Editing an antibody Fv against a DUF7674 domain-containing protein

The surface that the Fv covers on this DUF7674 domain-containing protein from Rhodobacterales is built from helices and neighboring loops. The helices offer nonpolar side chains mixed with glutamates, while the loops present a tryptophan and several polar residues.

Target sequence: MTVLKLYASFRASFAELADATDELHGEAIRAEADPLVYLWFEDLASVLNARMGISDFEAQISRVLTFIDGHWGAGSAEVRACIDTSFVENLFWQVPPHRAEPTWRIMPPRLQNLYIDFHGKPPNLP

Starting Fv: VH: QVQLVQSGAEVKKPGASVKVSCKAFGYTFTGYPIHWVRQAPGQGLEWVGWINPLDGDTNYAQKFQGRVTMTRDTSISTAYMELSRLRSDDTAVYYCARGVGPIYEFDIWGQGTMVTVSS VL: DIQMTQSPSSVSASVGDRVTIACRASESVIVKLNWYQQRPGKAPQLLIYAIIVLESGVPSRFSGSGSGTDFTLTINSLQPEDFATYYCQQSRKTPRTFGGGTKLEIK

Structure prediction before any mutation:
């Protein structure tokens, strides 16, 4: 599985989130090349960061994290690199502790380990 | 409009300390990391470290660990870098730069502060 | 630390020329590769991030390519304002590291 296939699969599963991610920079341009997919997943992390701790989005965030964890398990080296360096590495950026805690609590253990391996610690929590 | 403005040039003796300031204008100071990069005369760029202005968390290149302290004052949107126990090979232009979002490229740079260390 | 090696260290070229600058990382930086331009006496300015993405306001004659460990900056139809020093930089790991620079001079 390539990063382009991960991207297409995500869009098919999470159309509203994909639209929100496309619009983050004011231009709805779909990723056409591998480096653009990596940037798109960084933008996806930013969209999720803004939604953390908001009750209407808790189920959505949980479904996304489960989807990402599943694709790690089945993924190629490039898919794993995208998930690690573009998505997980950028989760919780500038998220207040009280908003971060509900998402961290439900985050699959494998994804928590990727975060800690890069950052050296969990995000700031209450 | 968006800019980083640094303090003026400094001349120091070996063994002294220097504190360089970097004031942010035109954007939310706490939303972006501030990096420090230096350039010795006629030489390339060397990363010193960064600070997260929201919580004050820092990360320093190992070469500077124990000699550099990065701080900020959010009430005046200003970051600081202090380098102690100065040596002549610390003579350089010191830049602050804004890291962008989650991908860490440096999109806005200060004008640079020349620090000269001479015996 | 990830070592970034640029080649050549300098190049002489004429207005209108096509110039390529190479950057090699000692280990994969995935897509975390940026390019900066520095004119004499000025701070560096971001040109390209994530290997291929032009920063706002950067002319389309600049392009980036490559993957993993090997990257190229290309300038098509060189202009007088392009004579500067160019640096690659990785943001995959701490410390962030730069290539040694490539000085582009008027022939």
């Amino acid at each position: 599985m390539t990063v382009l296939k991960l991207y297409a699969s995500f869009r098919a599963s999470f159309a509203e989130l994909a639209d929100a991610t496309d619009e983050l920079h004011g231009e709805a341009i779909r990723a056409e090349a591998d480096p653009l997919v990596y940037l798109w997943f960084e933008d996806l992390a930013s969209v999720l960061n803004a939604r953390m701790g908001i009750s209407d989005f808790e189920a959505q965030i949980s479904r996304v994290l489960t989807f990402i964890d599943g694709h790690w398990g089945a993924g190629s080296a490039e898919v794993r690199a995208c998930i690690d360096t573009s998505f997980v590495e950028n989760l919780f950026w500038q998220v207040p502790p009280h908003r971060a805690e509900p998402t961290w609590r439900i985050m699959p253990p494998r994804l928590q380990n990727l975060y800690i391996d890069f950052h050296g610690k969990p995000p700031n929590l209450p | 409009q968006v800019q980083l403005v640094q303090s003026g040039a400094e001349v120091k003796k070996p063994g002294a300390s220097v504190k360089v300031s970097c004031k942010a204008f035109g954007y939310t100071f706490t939303g972006y990391p501030i990096h420090w990069v230096r350039q010795a005369p006629g030489q390339g760029l060397e990363w010193v470290g960064w600070i997260n202005p929201l919580d004050g968390d820092t990360n320093y290149a190992q070469k500077f660990q124990g000699r550099v302290t990065m701080t900020r004052d959010t009430s005046i949107s200003t970051a600081y870098m202090e380098l102690s126990r100065l040596r002549s090979d610390d003579t350089a232009v010191y830049y602050c730069a804004r890291g962008v979002g989650p991908i860490y490229e440096f999109d806005i740079w200060g004008q640079g502060t020349m620090v000269t260390v001479s015996s | 630390d990830i070592q970034m090696t640029q080649s050549p260290s300098s190049v002489s070229a004429s207005v209108g020329d096509r110039v390529t600058i190479a950057c090699r990382a000692s280990e994969s930086v995935i897509v975390k590769l940026n390019w900066y331009q520095q004119r004499p006496g000025k701070a560096p300015q971001l040109l390209i991030y994530a290997i291929i993405v032009l920063e706002s306001g950067v002319p389309s004659r600049f392009s980036g390519s490559g993957s993993g460990t090997d990257f190229t900056l290309t300038i098509n139809s060189l202009q007088p304002e392009d004579f500067a020093t160019y640096y690659c930089q990785q943001s995959r790991k701490t410390p962030r590291t730069f290539g040694g620079g490539t000085k582009l001079e008027i022939k």

Numbering is sequential along each chain and follows no antibody scheme. Binder residues are marked VH or VL, and unmarked residues belong to the target. All structures and binding effects here are computed estimates, and none has been tested by experiment.

At the start, VH P33, VH W50 and VH N52 gather around W93, and VH I103 in CDR-H3 lies against L39 and E42. The VL loops cover P35, L36, Y38 and T85 and form salt bridges with E89. Each round begins from the best design so far, called the reference.

In round 1, if we introduce VH N52S and VL V53D, what we see is much looser predicted binding. In the reference, VH N52 in CDR-H2 rests against W93 and hydrogen bonds to Q94, while VL V53 in CDR-L2 grazes L36 and L39. The edited Fv cannot be placed reliably on the target, so its contacts are unknown. Serine may be too short to replace asparagine, and aspartate may sit poorly beside leucines, but the effects cannot be separated. Neither edit is kept.

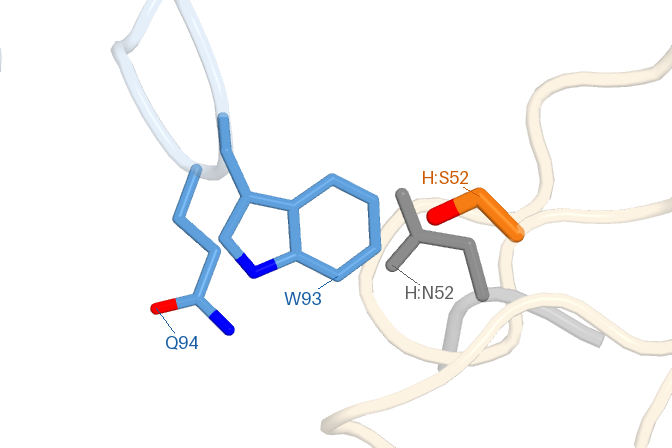
VH N52S beside target W93 and Q94, with the old side chain gray, the new one orange and target residues blue. Only one of the repeated predictions is pictured each time, with dashes for its possible hydrogen bonds; the discussion ignores those that don't recur across predictions.

In round 2, the complex bearing VH D57E is predicted to be about as tight as the reference. The CDR-H2 aspartate forms a salt bridge with K121, whereas the longer glutamate only brushes it. Elsewhere, VH I103 leaves L39 and E42 for F118, VH P102 meets W93, and VH Y104 meets E42. These gains may offset the losses. The reference stands.

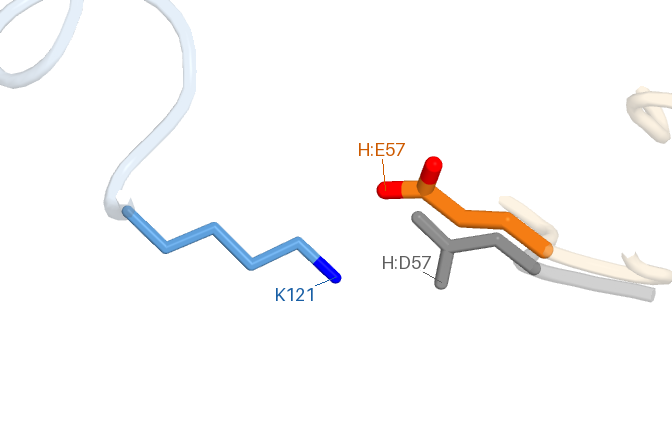
VH D57E beside target K121.

In round 3, the computed binding outcome for VH V100Q with VH I103K is a gain over the reference. Both sit in CDR-H3. VH position 100 makes no lasting target contact with either side chain. At VH position 103, lysine gives up the contact with L39, still lies along E42, and adds a salt bridge to D43. A long side chain with a positive tip plausibly suits this acidic patch, although an indirect contribution from the glutamine cannot be excluded. Both edits carry forward.

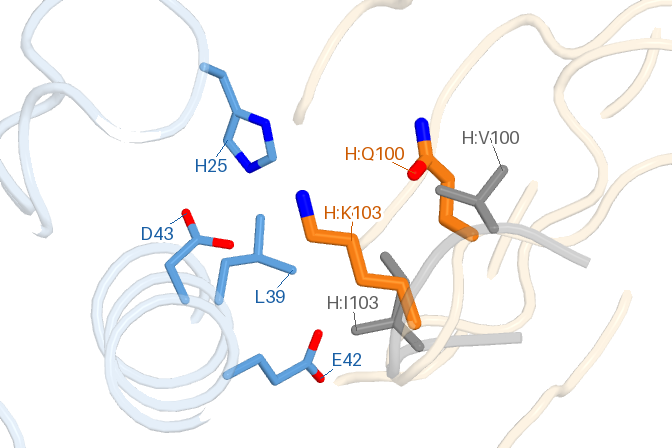
VH I103K and VH V100Q with target H25, L39, E42 and D43.

In round 4, with the new reference as the baseline, VL V31Y with VL R96Y raises predicted affinity. VL V31 in CDR-L1 offers only nonpolar contact with P35 and Y38. Tyrosine lies against Y38 and E42 and hydrogen bonds to E42 and S86, so its ring and hydroxyl seem well matched to this mixed surface. In CDR-L3, VL R96 has no stable contact and its replacement just grazes F118. VL R92 also regains its salt bridge with E89. The contacts point toward VL Y31, but the result belongs to the pair, and both edits are kept.

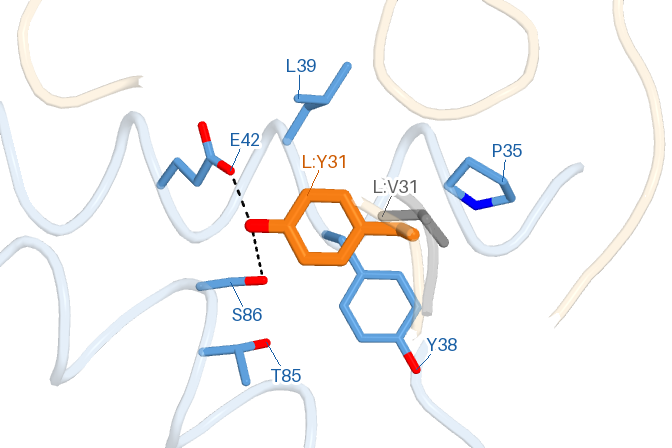
VL V31Y with target P35, Y38, E42 and S86.

In round 5, modeled binding after VH K103F and VL Y31V deteriorates sharply. In the reference, VH K103 forms salt bridges with E42 and D43. Phenylalanine cannot do this and contacts H119 instead. VL V31 returns to P35 and Y38 without the hydrogen bonds to E42 and S86, while VL K32 picks up contact with T85. Removing polar partners of E42 from both chains is a likely cause of the drop. The edits are discarded.

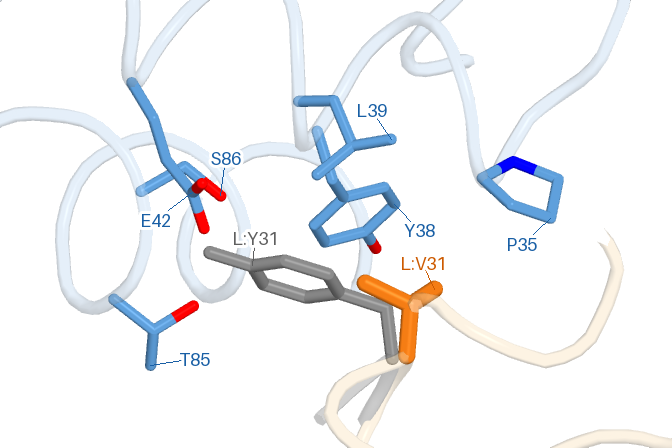
VL Y31V with target P35, Y38, E42 and S86.

In round 6, with VH N52H and VH P102V in place, predicted binding is weaker than for the reference. Histidine stays against W93 but lacks the hydrogen bond to Q94. Nearby, VH W50 loses W93 and VH D55 loses its hydrogen bond to N124. In CDR-H3, valine keeps the proline's contact with W93 and adds N90. The lost contacts cluster in CDR-H2, which suggests the histidine is responsible without proving it. The reference is unchanged.

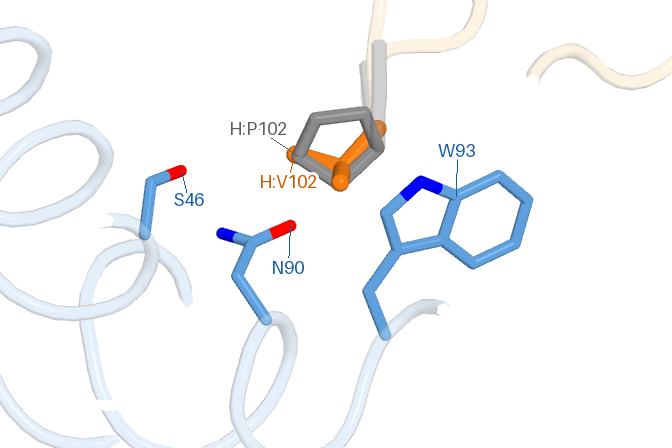
VH P102V with target S46, N90 and W93.

In round 7, if we introduce VH P102G alone, predicted binding holds steady. Proline rests against W93, and glycine hardly reaches it. The proline ring apparently contributes little, or the added flexibility makes up for its removal. The reference keeps proline.

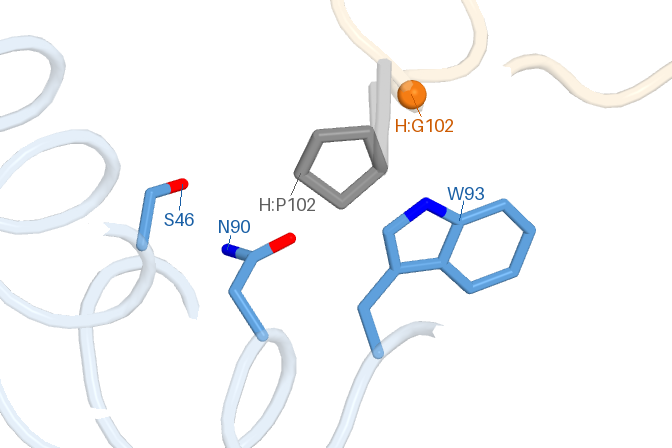
VH P102G with target S46, N90 and W93.

In round 8, the complex bearing VH P102Y is predicted to be tighter than the reference. Where proline meets only W93, tyrosine spans N90, W93 and H119. This is a single edit, so the gain belongs to it. A large aromatic ring probably fills space that proline and glycine both leave open, which would also explain why those two perform alike. VH Y102 joins the reference.

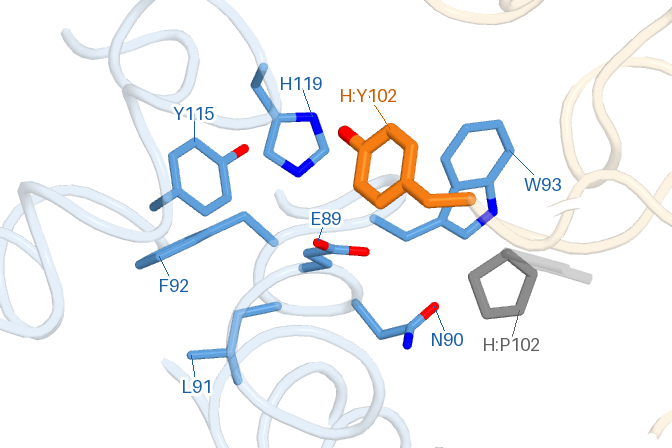
VH P102Y with target N90, W93, Y115 and H119.

In round 9, the computed outcome for VH Y102L with VL Y31V is a large loss against the reference. Leucine holds N90 and W93 but does not reach H119. Valine again gives up the hydrogen bonds to E42 and S86, and the salt bridge with E42 passes from VH K103 to VL K32. Smaller aliphatic side chains seem to reproduce only part of what the tyrosines do, though each edit's share is unknown. Both tyrosines stay.

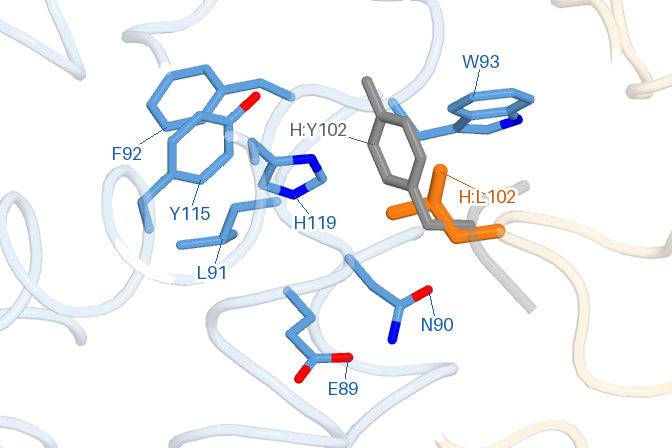
VH Y102L with target N90, W93, Y115 and H119.

In round 10, VH G101V lowers predicted affinity from the reference baseline. Glycine and valine both merely skim W93, so direct contact explains little. The changes fall on the next residues of CDR-H3: VH Y102 loses H119, and VH K103 loses its salt bridge with E42. Glycine may permit a loop shape that positions these neighbors and that a branched side chain disturbs. The edit is dropped.

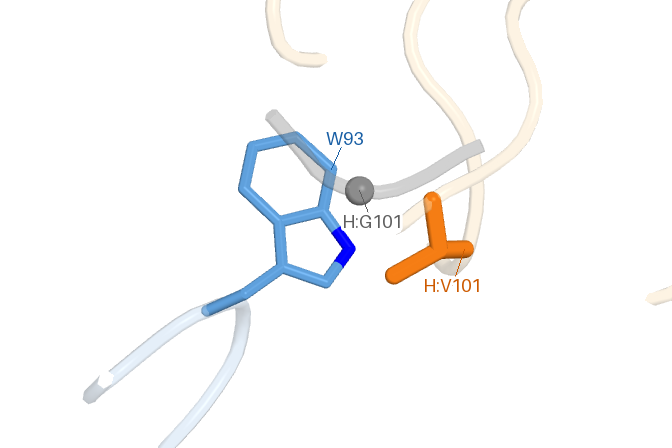
VH G101V beside target W93.

In round 11, modeled binding after VH Y32D and VL I51V deteriorates. VH Y32 in CDR-H1 lightly touches W93 and Q94, and aspartate retains only the faint contact with W93. VL I51 in CDR-L2 brushes P35, while valine has no persistent contact. Such marginal changes do not explain the result well. Lost loop support or a charge near the tryptophan might contribute. Neither edit is kept.

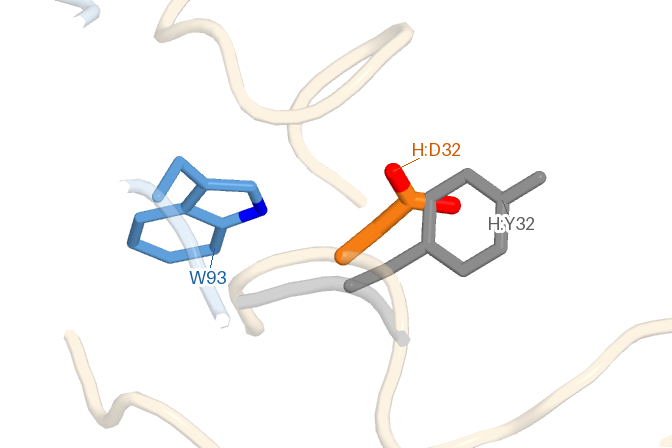
VH Y32D beside target W93.

In round 12, with VL Y31G in place, predicted binding is far weaker than for the reference. Glycine leaves only a trace of contact with Y38 and no hydrogen bonds to E42 or S86. VL K32 switches its salt bridge from E89 to E42, VH K103 gains one with D43, and VL I52 meets L36, but these shifts do not compensate. This single edit isolates the value of VL Y31, although it cannot separate the ring's role from the hydroxyl's. Tyrosine is retained.

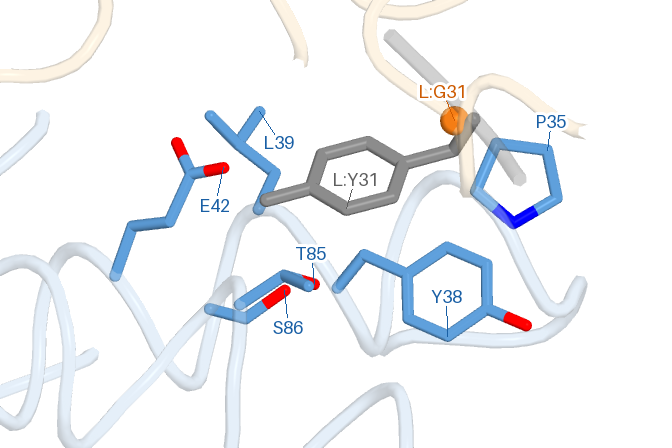
VL Y31G with target P35, Y38, E42 and S86.

In round 13, if we introduce VH N52W, we see much looser predicted binding. The new tryptophan touches W93 but makes no hydrogen bond to Q94. VH P33 and VH W50 lose W93, as does the backbone hydrogen bond from VH G31. Added contacts of VL Y31 with L39 and VL I52 with L36 do not make up the difference. The bulky ring probably crowds a site in which asparagine both fits and hydrogen bonds. The edit is discarded.

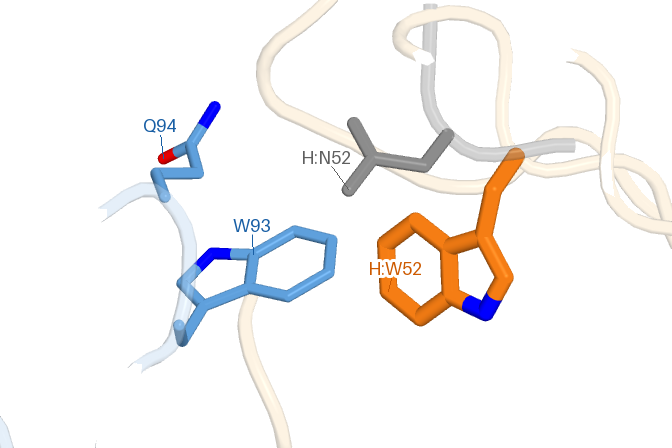
VH N52W beside target W93 and Q94.

In round 14, the complex bearing VH K103N and VL Y31V is predicted to be far looser than the reference. Asparagine leaves E42, hydrogen bonds to E89 and lies against F118. Valine sits by P35 and Y38 without the tyrosine's hydrogen bonds. VL K32 turns from E89 to E42, and VH Y104 also meets E42. As in round 5, the loss of the lysine and tyrosine contacts with E42 seems to outweigh the replacements. The reference stands.

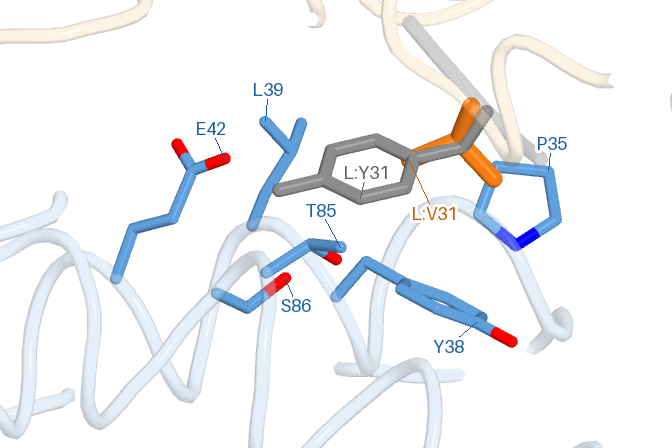
VL Y31V with target P35, Y38, E42 and S86.

In round 15, the computed outcome for VH K103H is a loss relative to the reference. Lysine runs along E42 and pairs with its charge, whereas histidine finds no stable target contact. Histidine is shorter and mostly uncharged at neutral pH, so this single edit suggests that reach, positive charge or both matter here. Lysine stays.

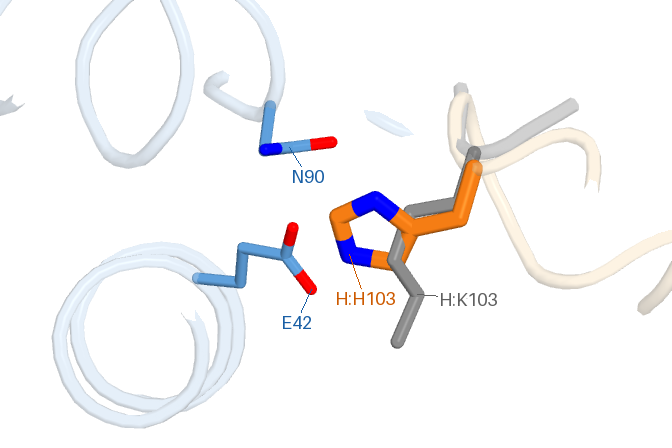
VH K103H with target E42 and N90.

The best design overall is the one from round 8, carrying VH V100Q, VH P102Y, VH I103K, VL V31Y and VL R96Y. Its predicted binding is far better than that of the starting Fv, and its interface is modeled with confidence.

Final Fv: VH: QVQLVQSGAEVKKPGASVKVSCKAFGYTFTGYPIHWVRQAPGQGLEWVGWINPLDGDTNYAQKFQGRVTMTRDTSISTAYMELSRLRSDDTAVYYCARGQGYKYEFDIWGQGTMVTVSS VL: DIQMTQSPSSVSASVGDRVTIACRASESVIYKLNWYQQRPGKAPQLLIYAIIVLESGVPSRFSGSGSGTDFTLTINSLQPEDFATYYCQQSRKTPYTFGGGTKLEIK

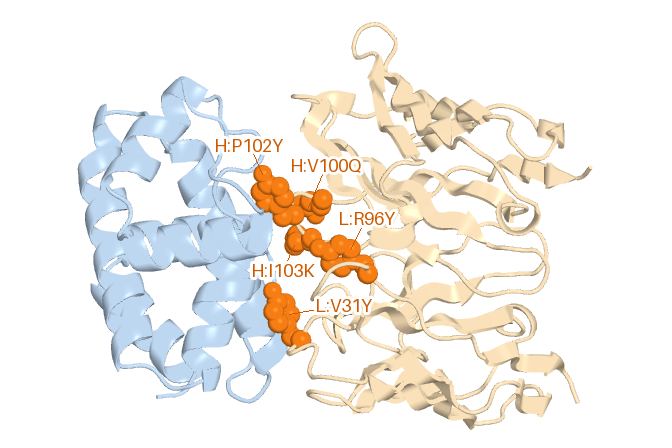
The whole final complex, with the target pale blue, the binder pale orange and side chains that differ from the start as orange spheres.

The predictions favor a binder that meets the acidic patch around E42 from both chains. VL position 31 does best with tyrosine, which lies against Y38 and hydrogen bonds to E42 and S86. VH position 103 does best with the long, positive side chain of lysine. Around W93, the models favor a large aromatic residue at VH position 102 that extends to N90 and H119, glycine before it at VH position 101, and a compact asparagine at VH position 52 that hydrogen bonds to Q94. VH P33 and VH W50 complete that site, and VL K32 pairs with E89, though none of these three is varied. VH Q100 and VL Y96 have no separately demonstrated benefit.

The predictions argue against shrinking VL Y31, neutralizing VH K103, and adding bulk at VH N52 or VH G101. More tentatively, since the evidence comes from paired edits, they also disfavor aspartate beside W93 or beside the leucines L36 and L39.